# Changing a nanobody against PTS sugar transporter subunit IIA

The target is PTS sugar transporter subunit IIA from Thermophilibacter immobilis.

Target sequence: MVRFVVASHASLARGLVSAVELILGLQRDFAVVELLPGETNTELCAKVDATLGEANESDGTMVFCDLLGGSPFQAFAICSLGREDMRVVYGTNLGMLLEMTVLRNDGASLDEIASKVEEVGRAQIGVLVDQFDPLDDDDF

Starting nanobody, numbered sequentially along the chain: QVQLQESGGGLVQAGGSLRLSCAASGNISSLMIMGWYRQAPGKEREFVAGIIRGLTKYADSVKGRFTISRDNAKNTVYLQMNSLKPEDTAVYYCAAWLGGFSGGYWGQGTQVTVSS

Here is the predicted structure of the unmutated complex.
């Protein structure tokens, strides 16, 4: 089973995981890494290294970061270089994490998850538009 | 689109030094991960060094001998290679990656040959 790590500024990652647990129940092979107020980059990198050192490398690790270019993203992204057992996604939203959790629990590989996560995540974003229009484009 | 051009390769004696440069052009972001990979004859391409902003990573085989750096004003990444060994002989490729389905970008490669 692919290990999931959720990484964020502040308590966002823990909040995302708590929502996953409410909707899907308790999850195994989840970890959280947060940049907390007052922490240095050195302290954050130590947490990243500890978290990655506990991973089962045979199944791989998918890292869900909150923000492109933020310190949690930078720390995980640099660690991912030169290895095939780790992939990093940024711009995580709850729908992305829920769908990938279902896919993982159904036995998906790291490569399969990585191939779908961006499209799935983007599909969770939109503005609700009024779809009630009995006339379509053909009436123009 | 990102275009990468390597330079600075050549022939050097063991124990010598070389500095590789990778000039990036096109739609560049300071958030891109940039780095160096190498491929020796008959072997697979392997990671050498990477950089994102101020964070760096090195392959174990080059730690302490190679240094990666980035000049954002020039959109250029450097690989300073010291204490070169014959085992460092390879084609060195610059790479840039932002993530997502856009994939990575590769340079054409520059040959480094270390003679004993």
């Amino acid at each position: 089973m692919v290990r999931f790590v959720v990484a964020s500024h502040a308590s966002l990652a823990r909040g995302l995981v708590s929502a996953v647990e409410l909707i899907l129940g308790l999850q195994r092979d989840f970890a959280v890494v947060e940049l907390l107020p007052g922490e240095t980059n050195t302290e954050l990198c130590a947490k990243v290294d500890a978290t990655l050192g506990e991973a089962n490398e045979s199944d791989g690790t998918m890292v869900f970061c909150d923000l492109l270019g933020g310190s949690p993203f930078q720390a995980f992204a640099i660690c991912s270089l030169g290895r095939e057992d780790m992939r990093v996604v940024y711009g995580t939203n709850l729908g992305m994490l829920l769908e990938m959790t279902v896919l993982r629990n159904d036995g998906a590989s790291l490569d399969e998850i990585a191939s779908k996560v961006e499209e799935v995540g983007r599909a969770q974003i939109g503005v609700l538009v009024d779809q009630f229009d009995p006339l379509d484009d053909d009436d123009f | 689109q990102v275009q990468l051009q390597e330079s600075g390769g050549g022939l050097v004696q063991a124990g010598g030094s070389l500095r590789l440069s990778c000039a990036a052009s096109g739609n560049i972001s300071s958030l891109m991960i940039m780095g160096w990979y190498r491929q020796a004859p008959g072997k697979e391409r392997e990671f050498v060094a990477g950089i994102i902003r101020g964070l760096t990573k090195y392959a174990d085989s080059v730690k302490g001998r190679f240094t990666i750096s980035r000049d954002n004003a020039k959109n250029t990444v450097y690989l300073q290679m010291n204490s070169l060994k014959p085992e460092d002989t390879a084609v060195y490729y610059c790479a840039a990656w932002l993530g997502g389905f856009s994939g990575g970008y590769w340079g054409q490669g520059t040959q480094v040959t270390v003679s004993s």

Nothing here was made or measured in a laboratory; all structures and binding effects are predictions.

## 1. K to L at position 57

With K to L at position 57, predicted binding worsens. In the starting binder, K57 of CDR2 rests against target I78 and hydrogen bonds to the backbone of target C79 and L81, where a helix gives way to a loop. The mutant has no reliable modelled pose. Leucine can pack, but it lacks lysine's reach and hydrogen-bonding amino group, which probably explains the loss. The starting sequence remains the working design.

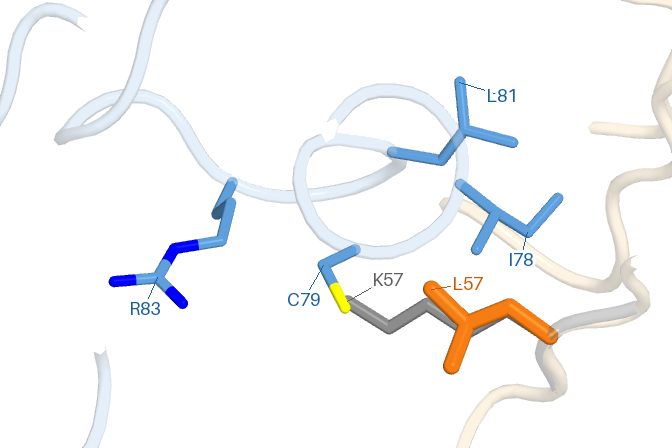
K to L at position 57 near target I78, C79, L81 and R83, with the mutant laid onto the earlier pose, the old side chain gray, the new one orange and target residues blue. These views use one predicted model apiece and draw its polar contacts as dashes; only those that persist from model to model count as bonds in the text.

## 2. G to D at position 54

With G to D at position 54 in place, predicted binding rises. Neither residue makes a lasting contact with the target from this CDR2 position, and neighboring binder R53 loses its hydrogen bond to the backbone of target G69. The contacts do not explain the gain, though aspartate may restrain a loop that glycine leaves flexible. D54 joins the working design.

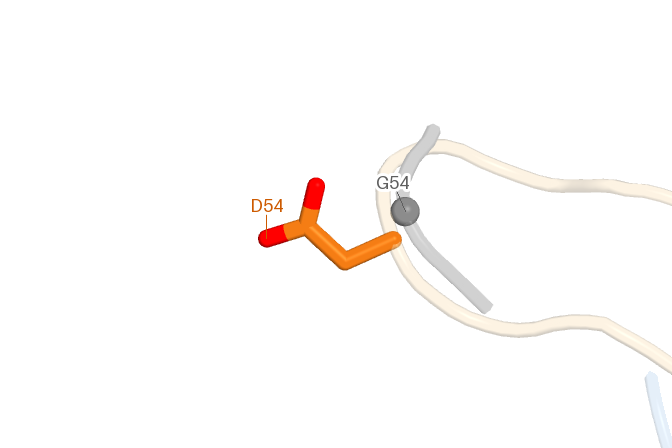
G to D at position 54, with no target residue close enough to be drawn.

## 3. G to T at position 50

With G to T at position 50, the binder is expected to fall far behind the working design. G50, in CDR2, only grazes target I78 and L81, and the mutant cannot be placed on the target with confidence. A light contact need not mean spare room: glycine may be what lets these surfaces approach, with threonine's branched side chain getting in the way. G50 stays.

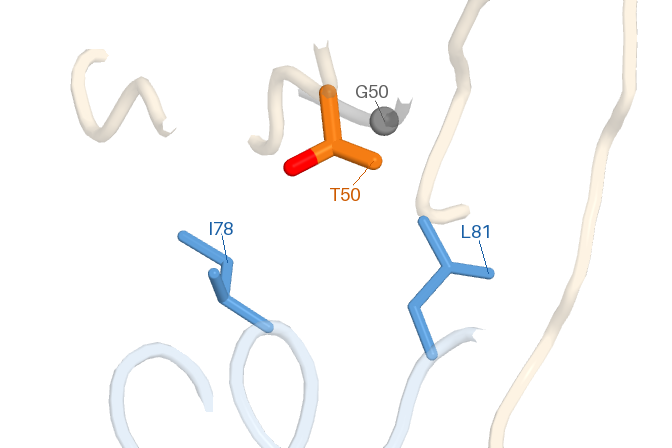
G to T at position 50 beside target I78 and L81.

## 4. I to F at position 33 and T to I at position 56

The computed effect of I to F at position 33 with T to I at position 56 is much weaker binding. Binder I33, in CDR1, lies against target A77 and L81, while binder T56, in CDR2, just brushes target I78. No trustworthy pose emerges for the mutant. An aromatic ring may be too bulky for the space isoleucine fills, but either change could be responsible. Both are dropped.

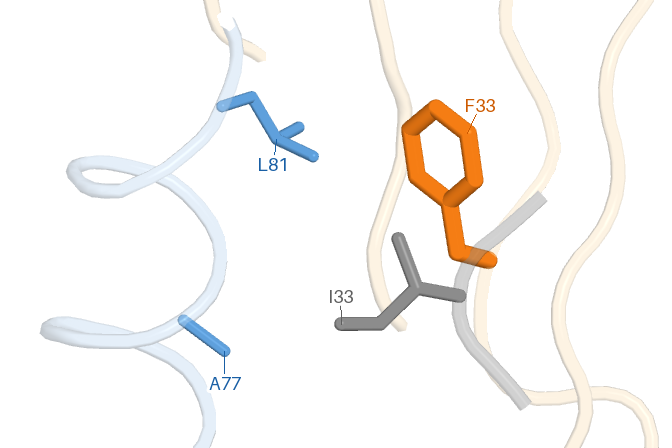
I to F at position 33 beside target A77 and L81.

## 5. L to A at position 31 and T to P at position 56

For L to A at position 31 with T to P at position 56, predicted binding deteriorates sharply. Binder L31, in CDR1, sits against target loop residues L68 and G69, and binder T56 is at the edge of target I78. The mutant's placement is uncertain. Alanine removes nonpolar surface, and proline could distort the backbone just before binder K57, but their effects cannot be separated. Neither is kept.

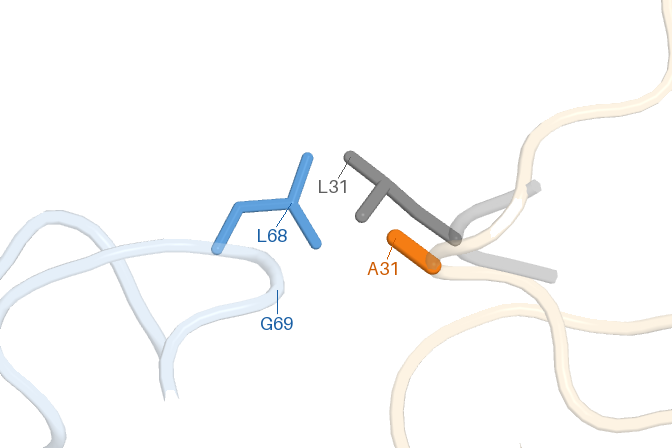
L to A at position 31 beside target L68 and G69.

## 6. G to A at position 104

Introducing G to A at position 104 leaves predicted affinity about the same. This CDR3 position makes no steady contact with the target as either residue, so the added methyl group has little to act on. Elsewhere, binder L55 picks up packing against target A75, without a clear benefit. The working design keeps G104.

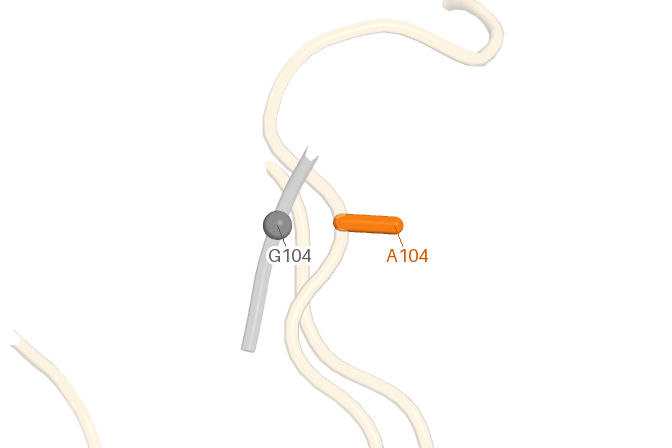
G to A at position 104, with no target residue within drawing range.

## 7. L to I at position 31 and G to A at position 99

With L to I at position 31 and G to A at position 99, predicted binding improves. The pose shifts: binder I31 gives up leucine's contacts with target L68 and G69, and binder I33 no longer rests on target A77. In CDR3, G99 skims target F73 and V88, whereas A99 lightly touches target L68.

These contacts offer no clear reason for the gain, and neither change can take the credit alone. The mutant does suggest that leucine's packing from position 31 is dispensable. Both changes enter the working design alongside D54.

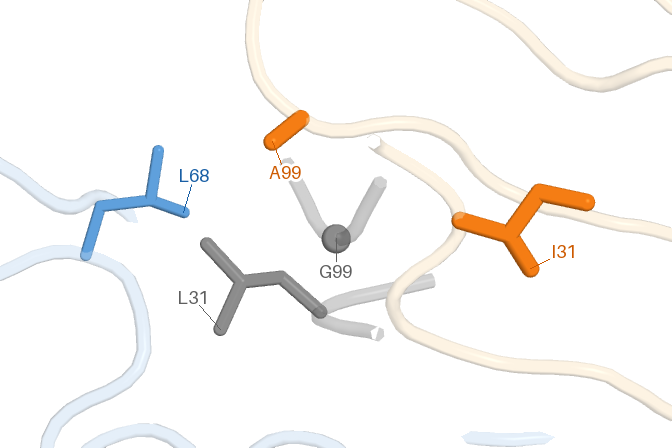
L to I at position 31 and G to A at position 99 near target L68, with the old binder laid onto the new pose.

## 8. G to V at position 50 and K to Y at position 57

With G to V at position 50 and K to Y at position 57 in place, predicted binding falls steeply. No dependable pose is found. Valine adds bulk where binder G50 approaches target I78 and L81. Tyrosine replaces the lysine that lies along target I78 and C79 and hydrogen bonds to the backbone of target C79 and L81, a geometry its rigid ring may not reproduce. Each position has already resisted a different change, so both could contribute. The mutant is set aside.

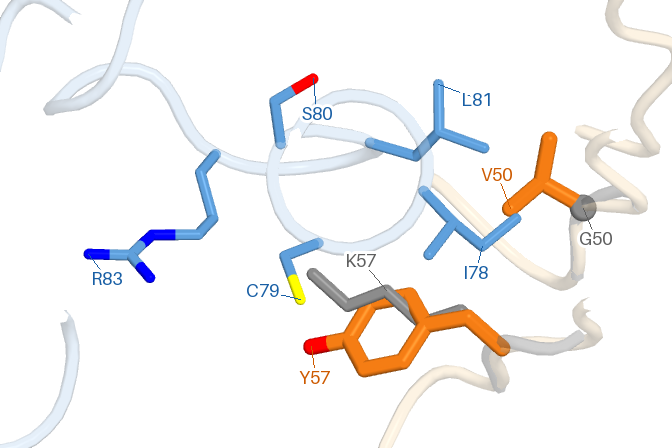
K to Y at position 57 and G to V at position 50 near target I78, C79, S80, L81 and R83, with the mutant laid onto the earlier pose.

## 9. R to L at position 53 and L to S at position 55

Carrying R to L at position 53 and L to S at position 55, the binder is predicted to underperform the working design by a wide margin. Both positions are in CDR2. Binder L53 packs against target Q74 just as arginine does. Binder L55, however, spans target C45, Q74 and I78, and the small, polar serine retains only I78. That lost coverage is the likelier cause, although the changes are not tried separately. Neither carries forward.

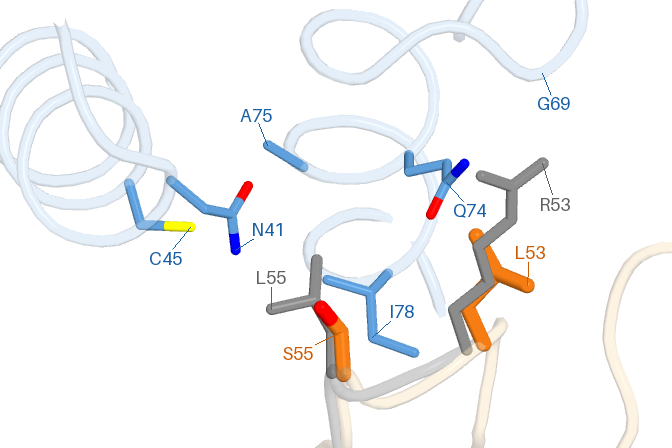
L to S at position 55 and R to L at position 53 among target N41, C45, G69, Q74, A75 and I78.

## 10. G to N at position 50 and I to L at position 52

The modelled effect of G to N at position 50 with I to L at position 52 is a large drop in binding. In the working design, CDR2 residue I52 presses against target Q74 and I78, and binder G50 lies close to target I78 and L81. The mutant has no convincing pose. Leucine keeps isoleucine's size but branches farther from the backbone, while asparagine adds a polar group beside nonpolar residues. Either could disturb the fit, and both are discarded.

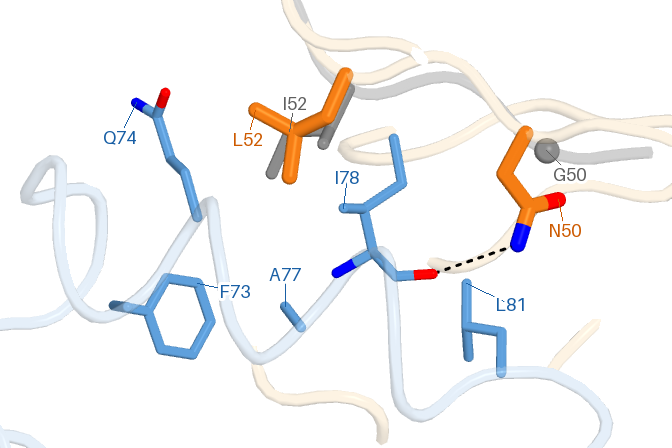
I to L at position 52 and G to N at position 50 near target F73, Q74, A77, I78 and L81.

## 11. G to N at position 50

For G to N at position 50 alone, predicted binding deteriorates severely. Again the binder cannot be confidently positioned. Asparagine is thus enough to account for the previous result, which leaves the effect of leucine at position 52 unknown. Threonine, valine and asparagine have all appeared here in much poorer mutants, suggesting a lack of room next to target I78 and L81. G50 is retained.

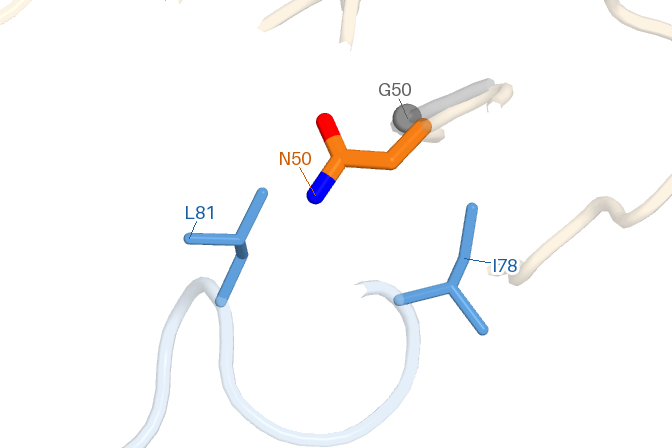
G to N at position 50 beside target I78 and L81.

## 12. I to V at position 28 and M to L at position 32

Introducing I to V at position 28 and M to L at position 32 keeps predicted affinity roughly level. Both lie in CDR1, where position 28 has no steady target contact before or after. Binder M32 glances off target L68, G69 and F73, while L32 settles more firmly against L68 and F73. Leucine suits those nonpolar partners, yet closer packing brings no evident advantage in this pair. The working design is unchanged.

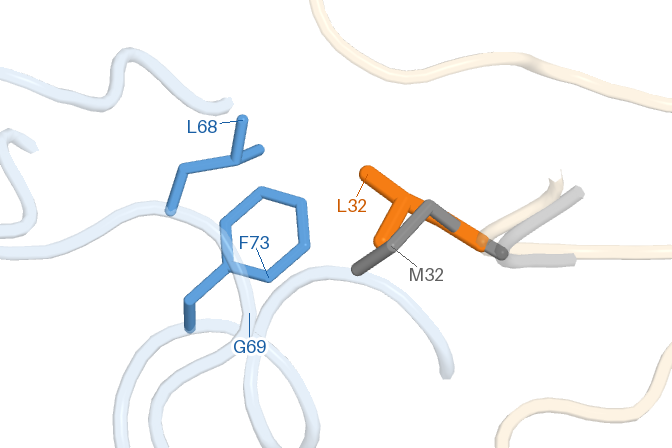
M to L at position 32 beside target L68, G69 and F73.

## 13. I to V at position 52 and T to V at position 56

With I to V at position 52 and T to V at position 56, predicted binding holds. Binder V52 preserves the packing against target Q74 and I78, and binder V56, like threonine, only brushes I78. Binder K57 stops packing against target C79 but keeps its hydrogen bonds. Valine branches near the backbone just as both original residues do, which may be why it is tolerated. The working design keeps I52 and T56.

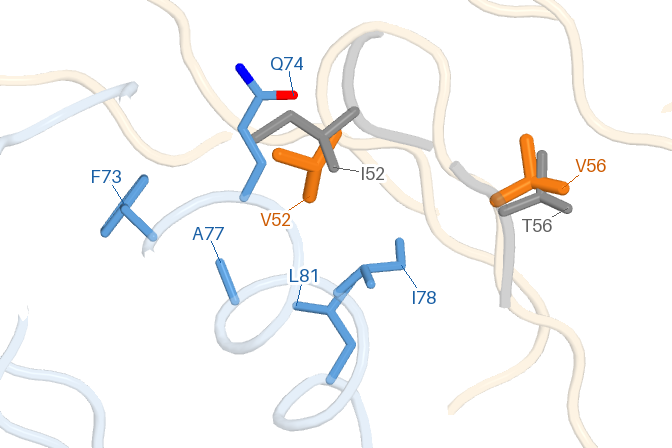
I to V at position 52 and T to V at position 56 near target F73, Q74, A77, I78 and L81.

## 14. R to G at position 53 and W to F at position 97

With R to G at position 53 and W to F at position 97 in place, predicted binding rises. Binder R53 packs against target Q74, which G53 only grazes, and position 97 in CDR3 has no steady target contact with either ring. Binder L55 gains packing against target A75.

Glycine might let CDR2 settle more comfortably, but the same A75 contact brought no clear gain in mutant 6, and the smaller ring at position 97 could also matter. Both changes join the working design.

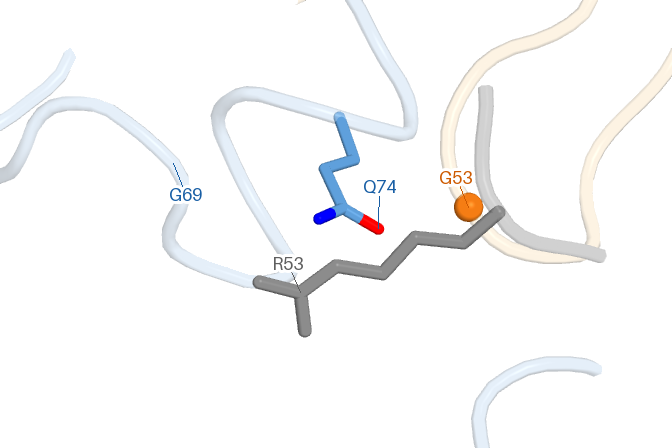
R to G at position 53 near target G69 and Q74.

## 15. I to W at position 33 and I to T at position 52

With I to W at position 33 and I to T at position 52, the binder is expected to trail the working design by a long way. Binder I33 rests on target L81, and binder I52 on target F73, Q74 and I78. The mutant yields no reliable pose. Tryptophan may crowd L81, as phenylalanine may have in mutant 4, while threonine brings a hydroxyl into a largely nonpolar contact. Their shares are unknown, and both isoleucines stay.

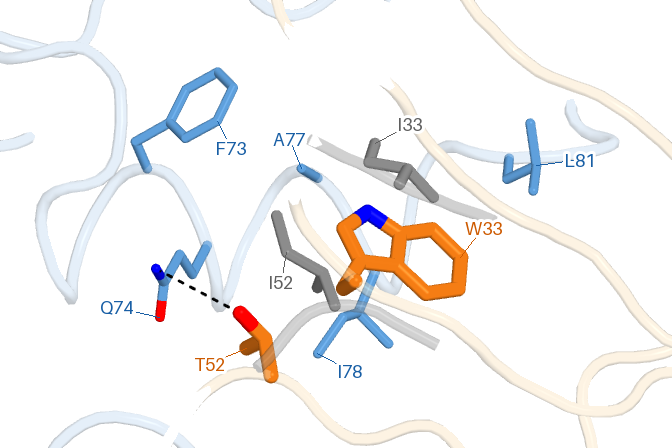
I to T at position 52 and I to W at position 33 near target F73, Q74, A77, I78 and L81.

## 16. I to W at position 52 and L to W at position 55

The computed effect of I to W at position 52 with L to W at position 55 is greatly reduced binding. The pose shifts. Binder W52 lies against target S71 and Q74, giving up F73 and I78. Binder W55 lies against target N41, C45 and I78, giving up Q74 and A75.

Binder K57 loses its hydrogen bonds to the backbone of target C79 and L81 and forms a salt bridge with target D49. Binder I33 now reaches target I78, and binder F97 reaches target L81. The large rings seem to force an arrangement whose new contacts do not repay those lost. Neither change is kept.

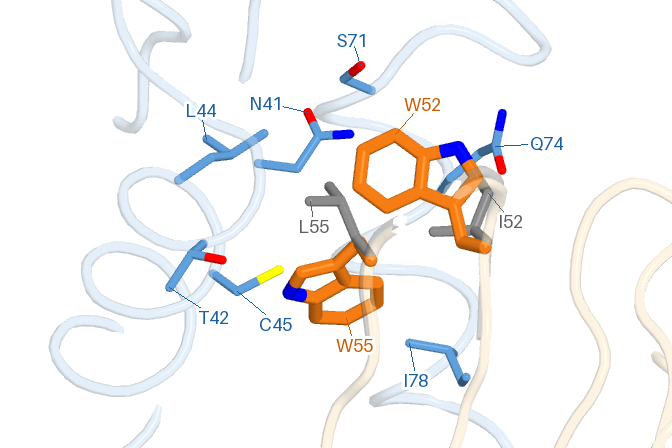
L to W at position 55 and I to W at position 52 near target N41, T42, L44, C45, S71, Q74 and I78, with the old binder laid onto the new pose.

## 17. I to V at position 28

For I to V at position 28 alone, predicted binding is essentially unchanged. Neither side chain makes steady contact with the target, so removing a methyl group here probably matters little, in keeping with mutant 12. The working design keeps I28.

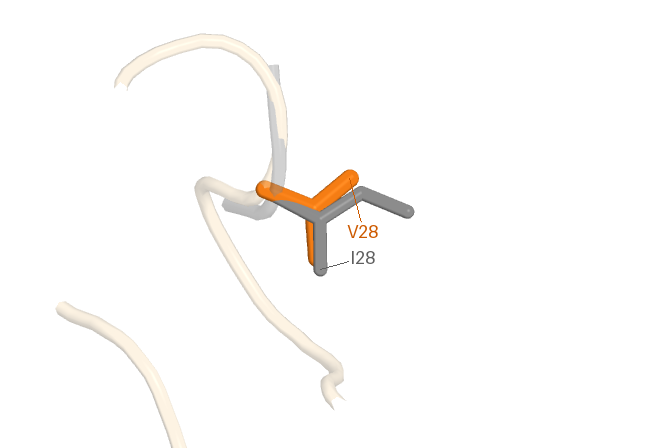
I to V at position 28, with no target residue near enough to be drawn.

## The final design

Mutant 14 is the best overall. It carries L to I at position 31, R to G at position 53, G to D at position 54, W to F at position 97 and G to A at position 99. It is predicted to bind far better than the starting nanobody, with moderate confidence in the modelled interface.

Final sequence: QVQLQESGGGLVQAGGSLRLSCAASGNISSIMIMGWYRQAPGKEREFVAGIIGDLTKYADSVKGRFTISRDNAKNTVYLQMNSLKPEDTAVYYCAAFLAGFSGGYWGQGTQVTVSS

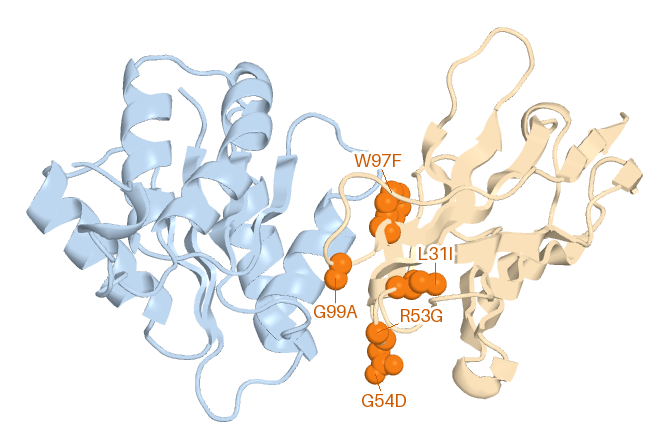
The whole final complex, with the target pale blue, the binder pale orange and side chains that differ from the start shown as orange spheres.

## What this target wants from a binder

The predictions favor medium-sized nonpolar side chains against the target helix that runs through F73, Q74, A75 and I78. Binder I52 covers F73, Q74 and I78, with valine also tolerated, and binder L55 covers Q74, A75, I78 and target C45. At the helix's end, they favor lysine at binder position 57, hydrogen bonding to the backbone of target C79 and L81, and glycine at position 50, where space appears tight.

Around this core, binder I33 and framework F47 rest on target L81, with F47 also reaching target G82. Binder M32 and A99 pack against target L68, and the backbone of binder G100 hydrogen bonds to target Y90.

The predictions disfavor adding a side chain at binder position 50 or replacing K57. They also caution against aromatic rings at positions 33, 52 and 55, threonine at 52, serine at 55 and proline at 56, although each was tried only alongside another change. The predicted gains come from positions at the rim of the interface or away from it, so the favored course is to preserve the core and vary the loop residues around it.